Redesigning a Minibinder Against Chemotaxis Protein CheX

The starting design was a 72-residue helical minibinder directed against the chemotaxis protein CheX from Bacillaceae. All structures and binding effects described here were predicted by computation, and none was measured.

Target sequence: MSTTVSNTLEDLHGSTIESIKQVLPIPHENITAPELRSELTCQFGVLVGITGSINGKVLYKSDVDFFSSVGELMFGMELEGDMLKSFAGELGNMISGGLCTNVFSKGMTIDITAPTIMEGNMSLSGFKEAIEIVMIFQGGKKLEIGLMID

Starting binder sequence: MSKKAKKKLKKMAEVASEYIKENYGVDLSDFDVEDDEDAYILLGYLAEYAKYLSEGFAALFVKIIKKLKEAQ

In silico complex, binder last:
């Protein structure tokens, strides 16, 4: 059983956080230390697969209001329903594309899959190693990030 | 265009205004969303802003415009 975060997950962690800062138009107030997980849960979020130097997945999860707030900042209007889901998916795609760019400078080449919208009560397991990070934004809104290595 | 749609168009123009001014030399605040011809011009600039953000957002913009037309 691993009791520490691997160098691979540390590189993914830093690269993902930097991409989120560059993509999201909302300044964060706090970022939690990464916590090892044997299981991740999700009610609403975006799942993006990672392939290449590393095989795994990234999960960006939050409540619907978080994604709607970001959409309003970027488009000037409140998105709902299928439009909100399309926006959340594209947001996940942009963040993960930035992750690809950021890890390339660290000697890793990865590709991402198309984003999958997750909605319901779901558990993810079966990965070799995973960490969860929480980014806290103004107004108490949160984005939870799951980084998983297969 | 409905009152709700015009309000949304105005907010979208406010968000895009800096990019459009820097790249096209146009001040979007000079256009009146209540004027149909000005609203049409604004939609054109907003399409350019959406393309700047990404291909995915450009596609989303098309869906948003269709929704705004249906709200009339």
């Amino acid at each position: 059983m691993s009791t520490t975060v691997s160098n691979t997950l540390e590189d993914l962690h830093g690269s993902t956080i930097e991409s989120i800062k560059q993509v999201l138009p909302i300044p964060h107030e706090n970022i939690t230390a990464p916590e090892l997980r044997s299981e991740l849960t999700c009610q609403f979020g975006v799942l993006v697969g990672i392939t290449g130097s590393i095989n795994g997945k990234v999960l960006y999860k939050s409540d619907v209001d978080f994604f709607s707030s970001v959409g309003e900042l970027m488009f000037g209007m409140e998105l709902e329903g299928d439009m909100l889901k399309s926006f959340a998916g594209e947001l996940g795609n942009m963040i993960s594309g930035g992750l690809c760019t950021n890890v390339f400078s660290k000697g890793m080449t990865i590709d991402i899959t198309a984003p999958t919208i997750m909605e319901g009560n779901m558990s993810l397991s079966g990965f070799k190693e995973a960490i969860e990070i929480v980014m806290i934004f103004q107004g108490g809104k949160k984005l939870e990030i799951g980084l998983m290595i297969d | 265009m409905s009152k709700k749609a015009k309000k949304k168009l105005k907010k979208m123009a406010e968000v895009a205004s800096e990019y459009i001014k820097e790249n096209y030399g146009v001040d979007l605040s000079d256009f009146d969303v209540e004027d149909d011809e000005d609203a049409y011009i604004l939609l054109g600039y907003l399409a350019e802003y959406a393309k700047y953000l990404s291909e995915g957002f450009a596609a989303l913009f098309v869906k948003i415009i269709k929704k705004l037309k249906e709200a009339q």

The binder sat across a largely hydrophobic patch formed by CheX helices and an intervening loop. From the binder's first helix, Lys8, Met12 and Val15 rested on target Met77, Phe75 and Met74, respectively. From its third helix, Phe57, Leu60 and Ile64 all met target Phe75 and between them covered Met74, Met77, Leu79, Met83, Phe87, Glu90 and Met94. Ser54, in a binder loop, formed a hydrogen bond with target Glu90. Each candidate was made from, and compared with, the best design so far, called the incumbent.

1. With K11I and L60K, predicted binding was far weaker, and the starting design remained the incumbent. Binder Lys11 had only grazed target Glu72 and Gly76, whereas Leu60 had lain against target Phe75, Met83 and Phe87. The candidate could not be placed reliably on CheX. Burying a lysine's charge among nonpolar side chains is a plausible cause, although the two changes were not separated.

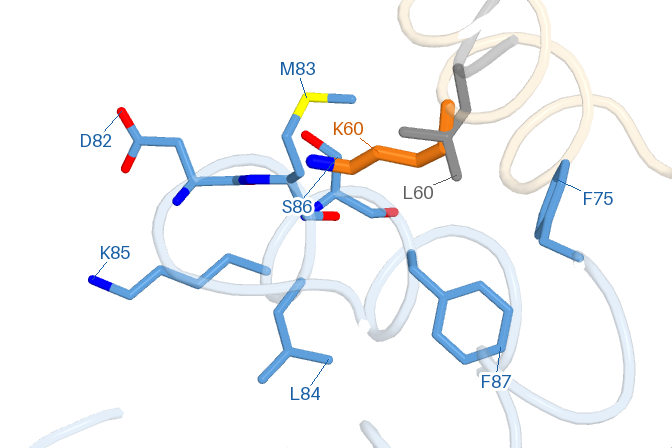
L60K overlaid on the incumbent's pose near target Phe75, Met83 and Phe87, with the old side chain gray, the new one orange and target residues blue. Each close-up shows one of several predicted models, with close polar atoms joined by dashes; the text follows the consensus of the predictions, so the two can differ.

2. The pair V15A and G44V left predicted binding about the same and was not kept. Binder position 15 traded contact with target Met74 for Phe75, and binder Met12 picked up target Met77. Position 44, in the second helix, had no consistent contact with CheX as either glycine or valine.

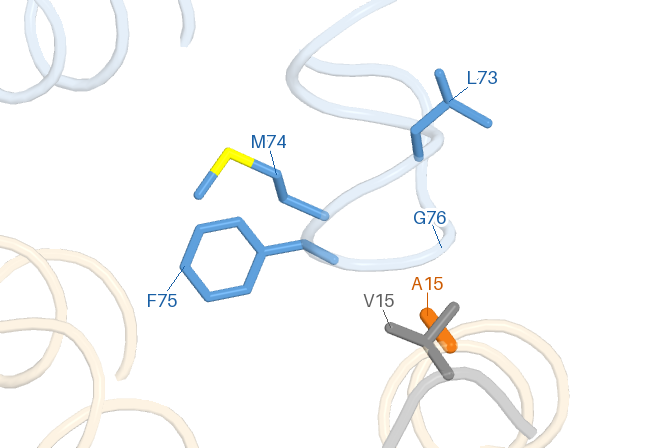
V15A beside target Met74 and Phe75.

3. K11R together with K63R was expected to help, and this candidate became the incumbent. Both binder lysines had made only glancing contacts. Arg11 formed a salt bridge with target Glu72, while Arg63, in the third helix, lay against target Met83 and hydrogen-bonded to Ser86. Arginine's reach and broad guanidinium group probably suited these polar partners, though the benefit cannot be divided between the changes.

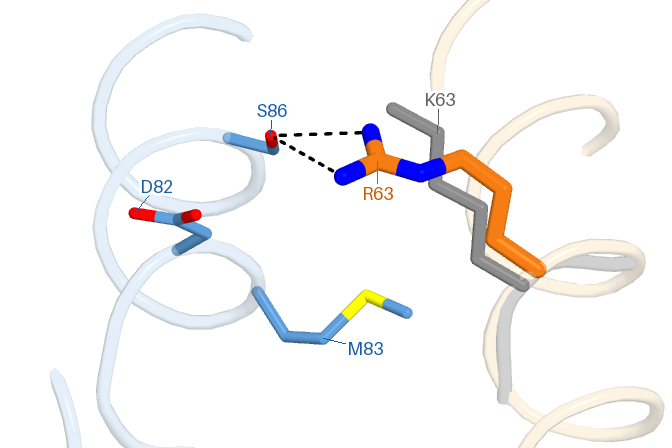
K63R with target Asp82, Met83 and Ser86.

4. The candidate carrying L53R and L60I was expected to be a weaker binder and was set aside. Ile60 kept target Phe87 but exchanged Met83 for Phe75 and Glu90. Arg53 brought a charge to the binder loop near target Met74 and Met94 without finding a partner for it. The salt bridge from binder Arg11 to target Glu72 also disappeared. Either change could have been responsible.

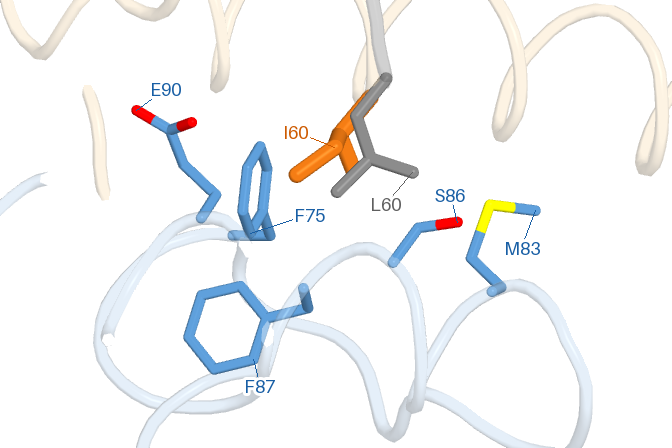
L60I among target Phe75, Met83, Ser86, Phe87 and Glu90.

5. The single change I64Y was predicted to stabilize the complex greatly and gave a new incumbent. Binder Ile64 had contacted Met77 and Leu79 in the target loop. Tyrosine retained both, reached Met83 and hydrogen-bonded to the backbone of Glu78, while binder Lys8 gained a salt bridge to that same glutamate. A ring that covers nonpolar side chains and carries a hydroxyl appeared well matched to this loop.

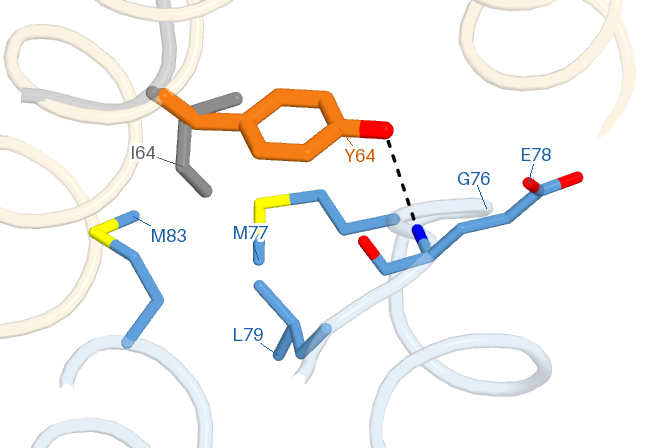
I64Y against target Met77, Glu78, Leu79 and Met83.

6. L46F, in the binder's second helix, was expected to hurt considerably and was discarded. Leucine and phenylalanine both contacted target Phe75, so the contacts do not explain the loss. The larger ring may have fitted poorly between the binder's helices.

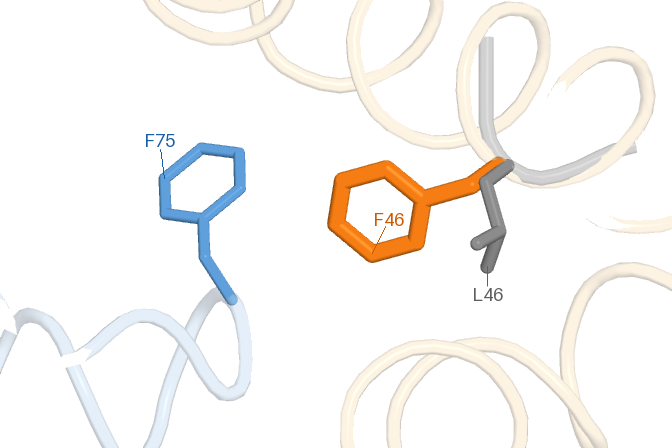
L46F next to target Phe75.

7. R11E and V15E made predicted binding much weaker, and the incumbent stood. No dependable binding arrangement emerged. The first change put a negative charge where binder Arg11 had paired with target Glu72, and the second put one where Val15 had rested on target Phe75. Charge repulsion and the cost of burying a carboxylate may both have contributed.

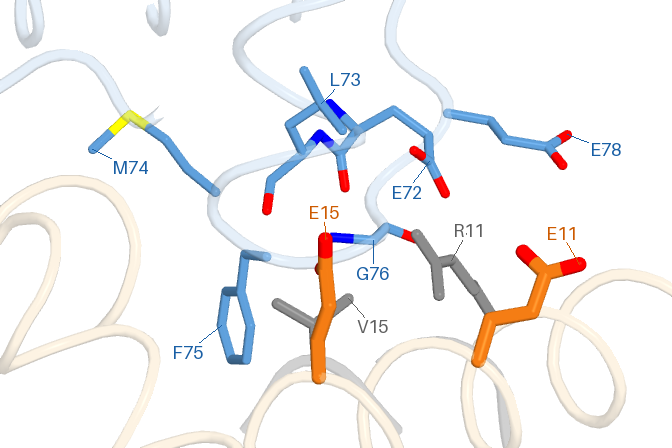
R11E and V15E overlaid on the incumbent's pose near target Glu72, Met74, Phe75 and Gly76.

8. R11F alone was predicted to destabilize the complex severely and was not retained. Phenylalanine preserved the contact with target Gly76 but could not form the salt bridge to Glu72. This suggested that the charge of binder Arg11 mattered, and that bulk was no substitute.

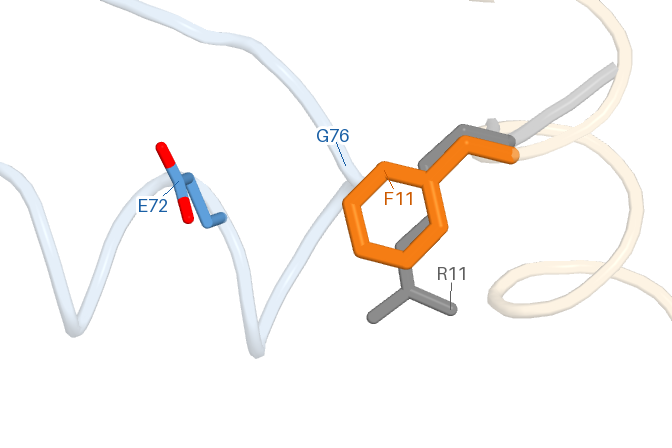
R11F facing target Glu72 and Gly76.

9. Combining A16L with R63A gave a candidate expected to be a far weaker binder, and it was dropped. Ala63 lost the hydrogen bond to target Ser86 and scarcely reached Met83. Leu16, in the first helix, added bulk but only brushed target Met74 and Phe75, and binder Tyr49 and Phe57 both lost hold of target Met74. The lost arginine, crowding by the leucine, or both could account for the result.

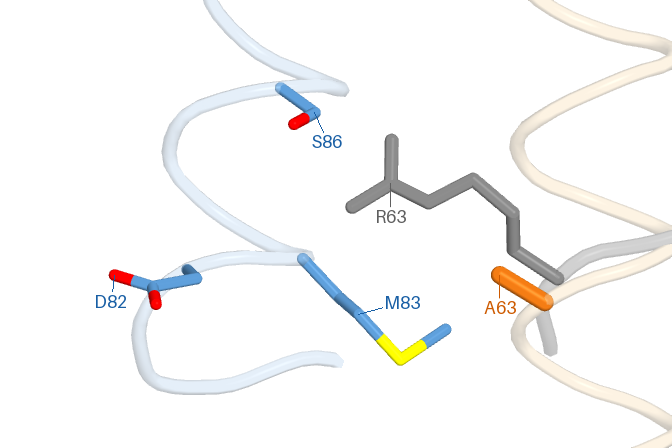
R63A near target Asp82, Met83 and Ser86.

10. Predicted binding was also much weaker with L60A, so the leucine stayed. It had spanned target Met77, Met83 and Phe87, of which alanine reached only Met83. Binder Phe57 lost target Met74, and the polar links from binder Lys8 and Arg63 vanished. The short side chain probably left the center of the interface underfilled.

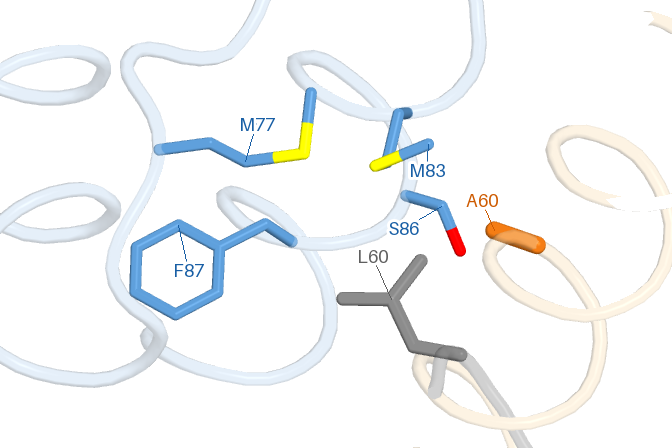
L60A with target Met77, Met83, Ser86 and Phe87.

11. G56H, in the binder's third helix, was expected to hurt and was not adopted. Glycine had hardly touched target Glu90, whereas histidine pressed against it and formed a hydrogen bond. The added contact brought no net benefit, perhaps because space was tight or because the glutamate was partly shielded from water.

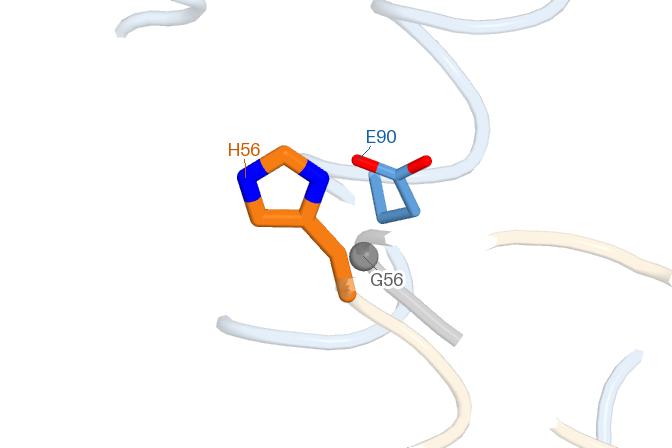
G56H beside target Glu90.

12. R11K with F61H was predicted to destabilize the complex strongly, leaving the incumbent in place. The candidate's position on CheX was uncertain. Binder Arg11 had paired with target Glu72, and Phe61 had rested on target Phe75. Because the starting design had bound in the model with Lys11, the more polar histidine is the likelier cause of the lost pose, but it was not tested alone.

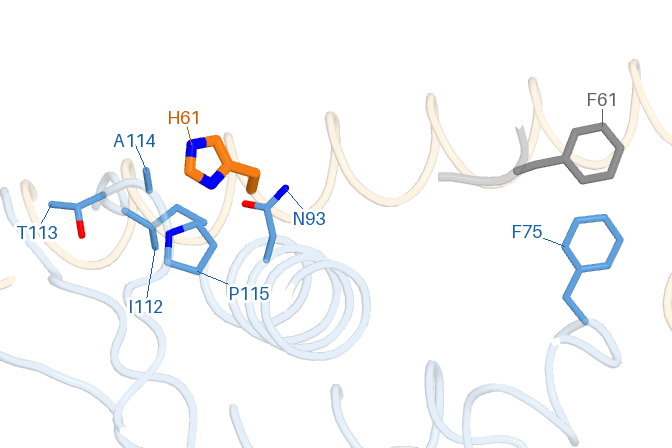
F61H overlaid on the incumbent's pose, with target Phe75, Asn93 and Ile112 through Pro115.

13. With A5N and L60I, predicted binding was stronger, and the candidate took over as incumbent. Position 5, in the first helix, made no lasting contact with CheX before or after. Ile60 kept target Met77 and Phe87 and exchanged Met83 for Ser86, while binder Phe57 gained target Leu91. Binder Lys8 lost its salt bridge and Arg63 its hydrogen bond, so neither seemed essential. Better packing may explain the gain, but neither change was isolated. L60I had also been part of candidate 4, with a different partner and before Tyr64 was present.

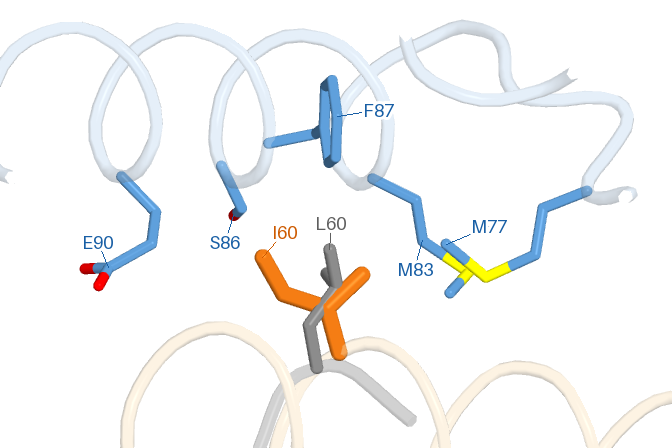
L60I among target Met77, Met83, Ser86, Phe87 and Glu90.

14. G56K was expected to make a much weaker binder and was rejected. Lysine lay against target Glu90 but formed no salt bridge, despite the opposite charges. Together with the histidine result, this suggested that binder position 56 had little room for a large side chain.

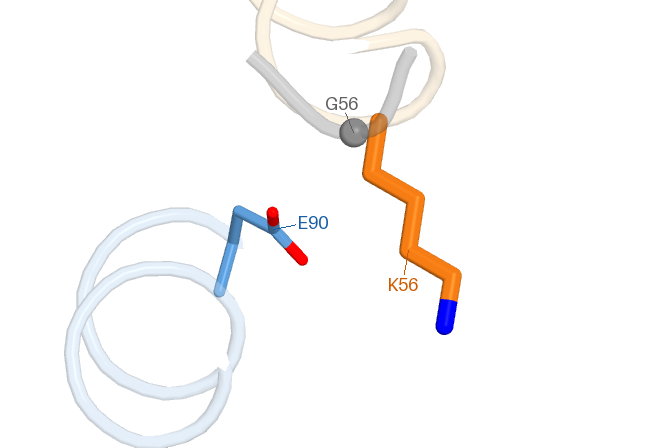
G56K beside target Glu90.

15. The changes M12Q and Y64E were expected to hurt badly and were not carried forward. No reliable pose was found. Binder Met12 had contacted target Gly76, and Tyr64 had covered target Met77, Leu79 and Met83 while bonding to the Glu78 backbone. Replacing that ring with a negative charge near Glu78 was probably costly, though the more polar Gln12 may have contributed.

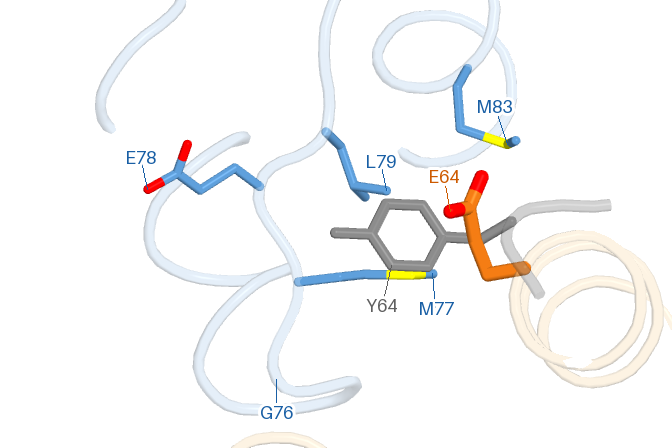
Y64E overlaid on the incumbent's pose near target Met77, Glu78, Leu79 and Met83.

16. L53A was predicted to destabilize the complex, and the incumbent was retained. Alanine still touched target Phe75, and binder Tyr49 and Ser54 gained hydrogen bonds to CheX. However, binder Arg11, Ile60 and Phe61 lost contact with target Gly76, Met77 and Phe75, respectively. The loop leucine may have helped to seat the surrounding side chains.

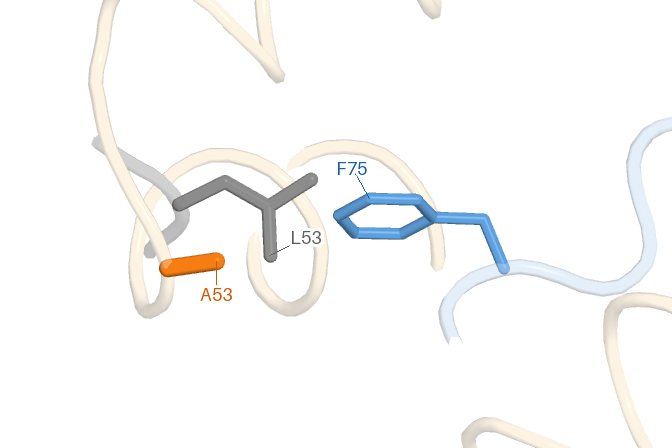
L53A next to target Phe75.

The best design overall was candidate 13, which carried A5N, K11R, L60I, K63R and I64Y. Its modelled interface was well defined, and it was expected to be a far stronger binder than the starting design.

Final binder sequence: MSKKNKKKLKRMAEVASEYIKENYGVDLSDFDVEDDEDAYILLGYLAEYAKYLSEGFAAIFVRYIKKLKEAQ

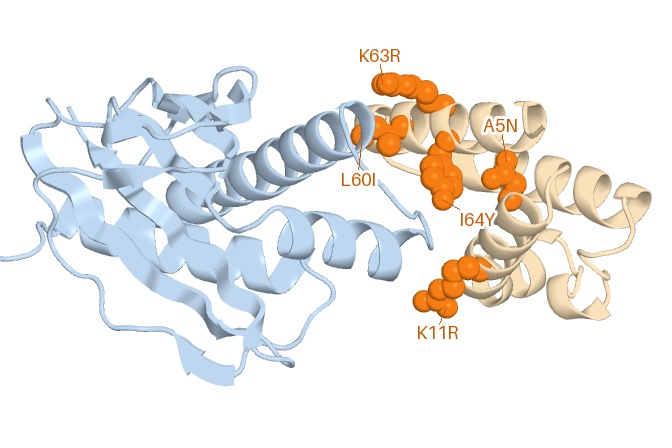
The final complex, with CheX pale blue, the binder pale orange and the side chains that differ from the start shown as orange spheres.

The predictions favored a hydrophobic center with a few well-placed polar groups at its rim. Binder Phe57 and a leucine or isoleucine at position 60 covered the patch around target Phe87, while binder Val15, Leu53 and Phe61 gathered around target Phe75. The clearest single gain came from tyrosine at binder position 64, which combined packing on target Met77, Leu79 and Met83 with a hydrogen bond to the Glu78 backbone. Arginine was preferred at binder position 11, opposite target Glu72, and was also carried at 63, against target Met83, although its separate value there was not established. The predictions argued against shrinking binder positions 53 or 60 to alanine, enlarging Leu46 or Gly56, and removing the charge at 11. Candidates that put charged or polar groups into the hydrophobic contacts also fared poorly, though always with a second change present.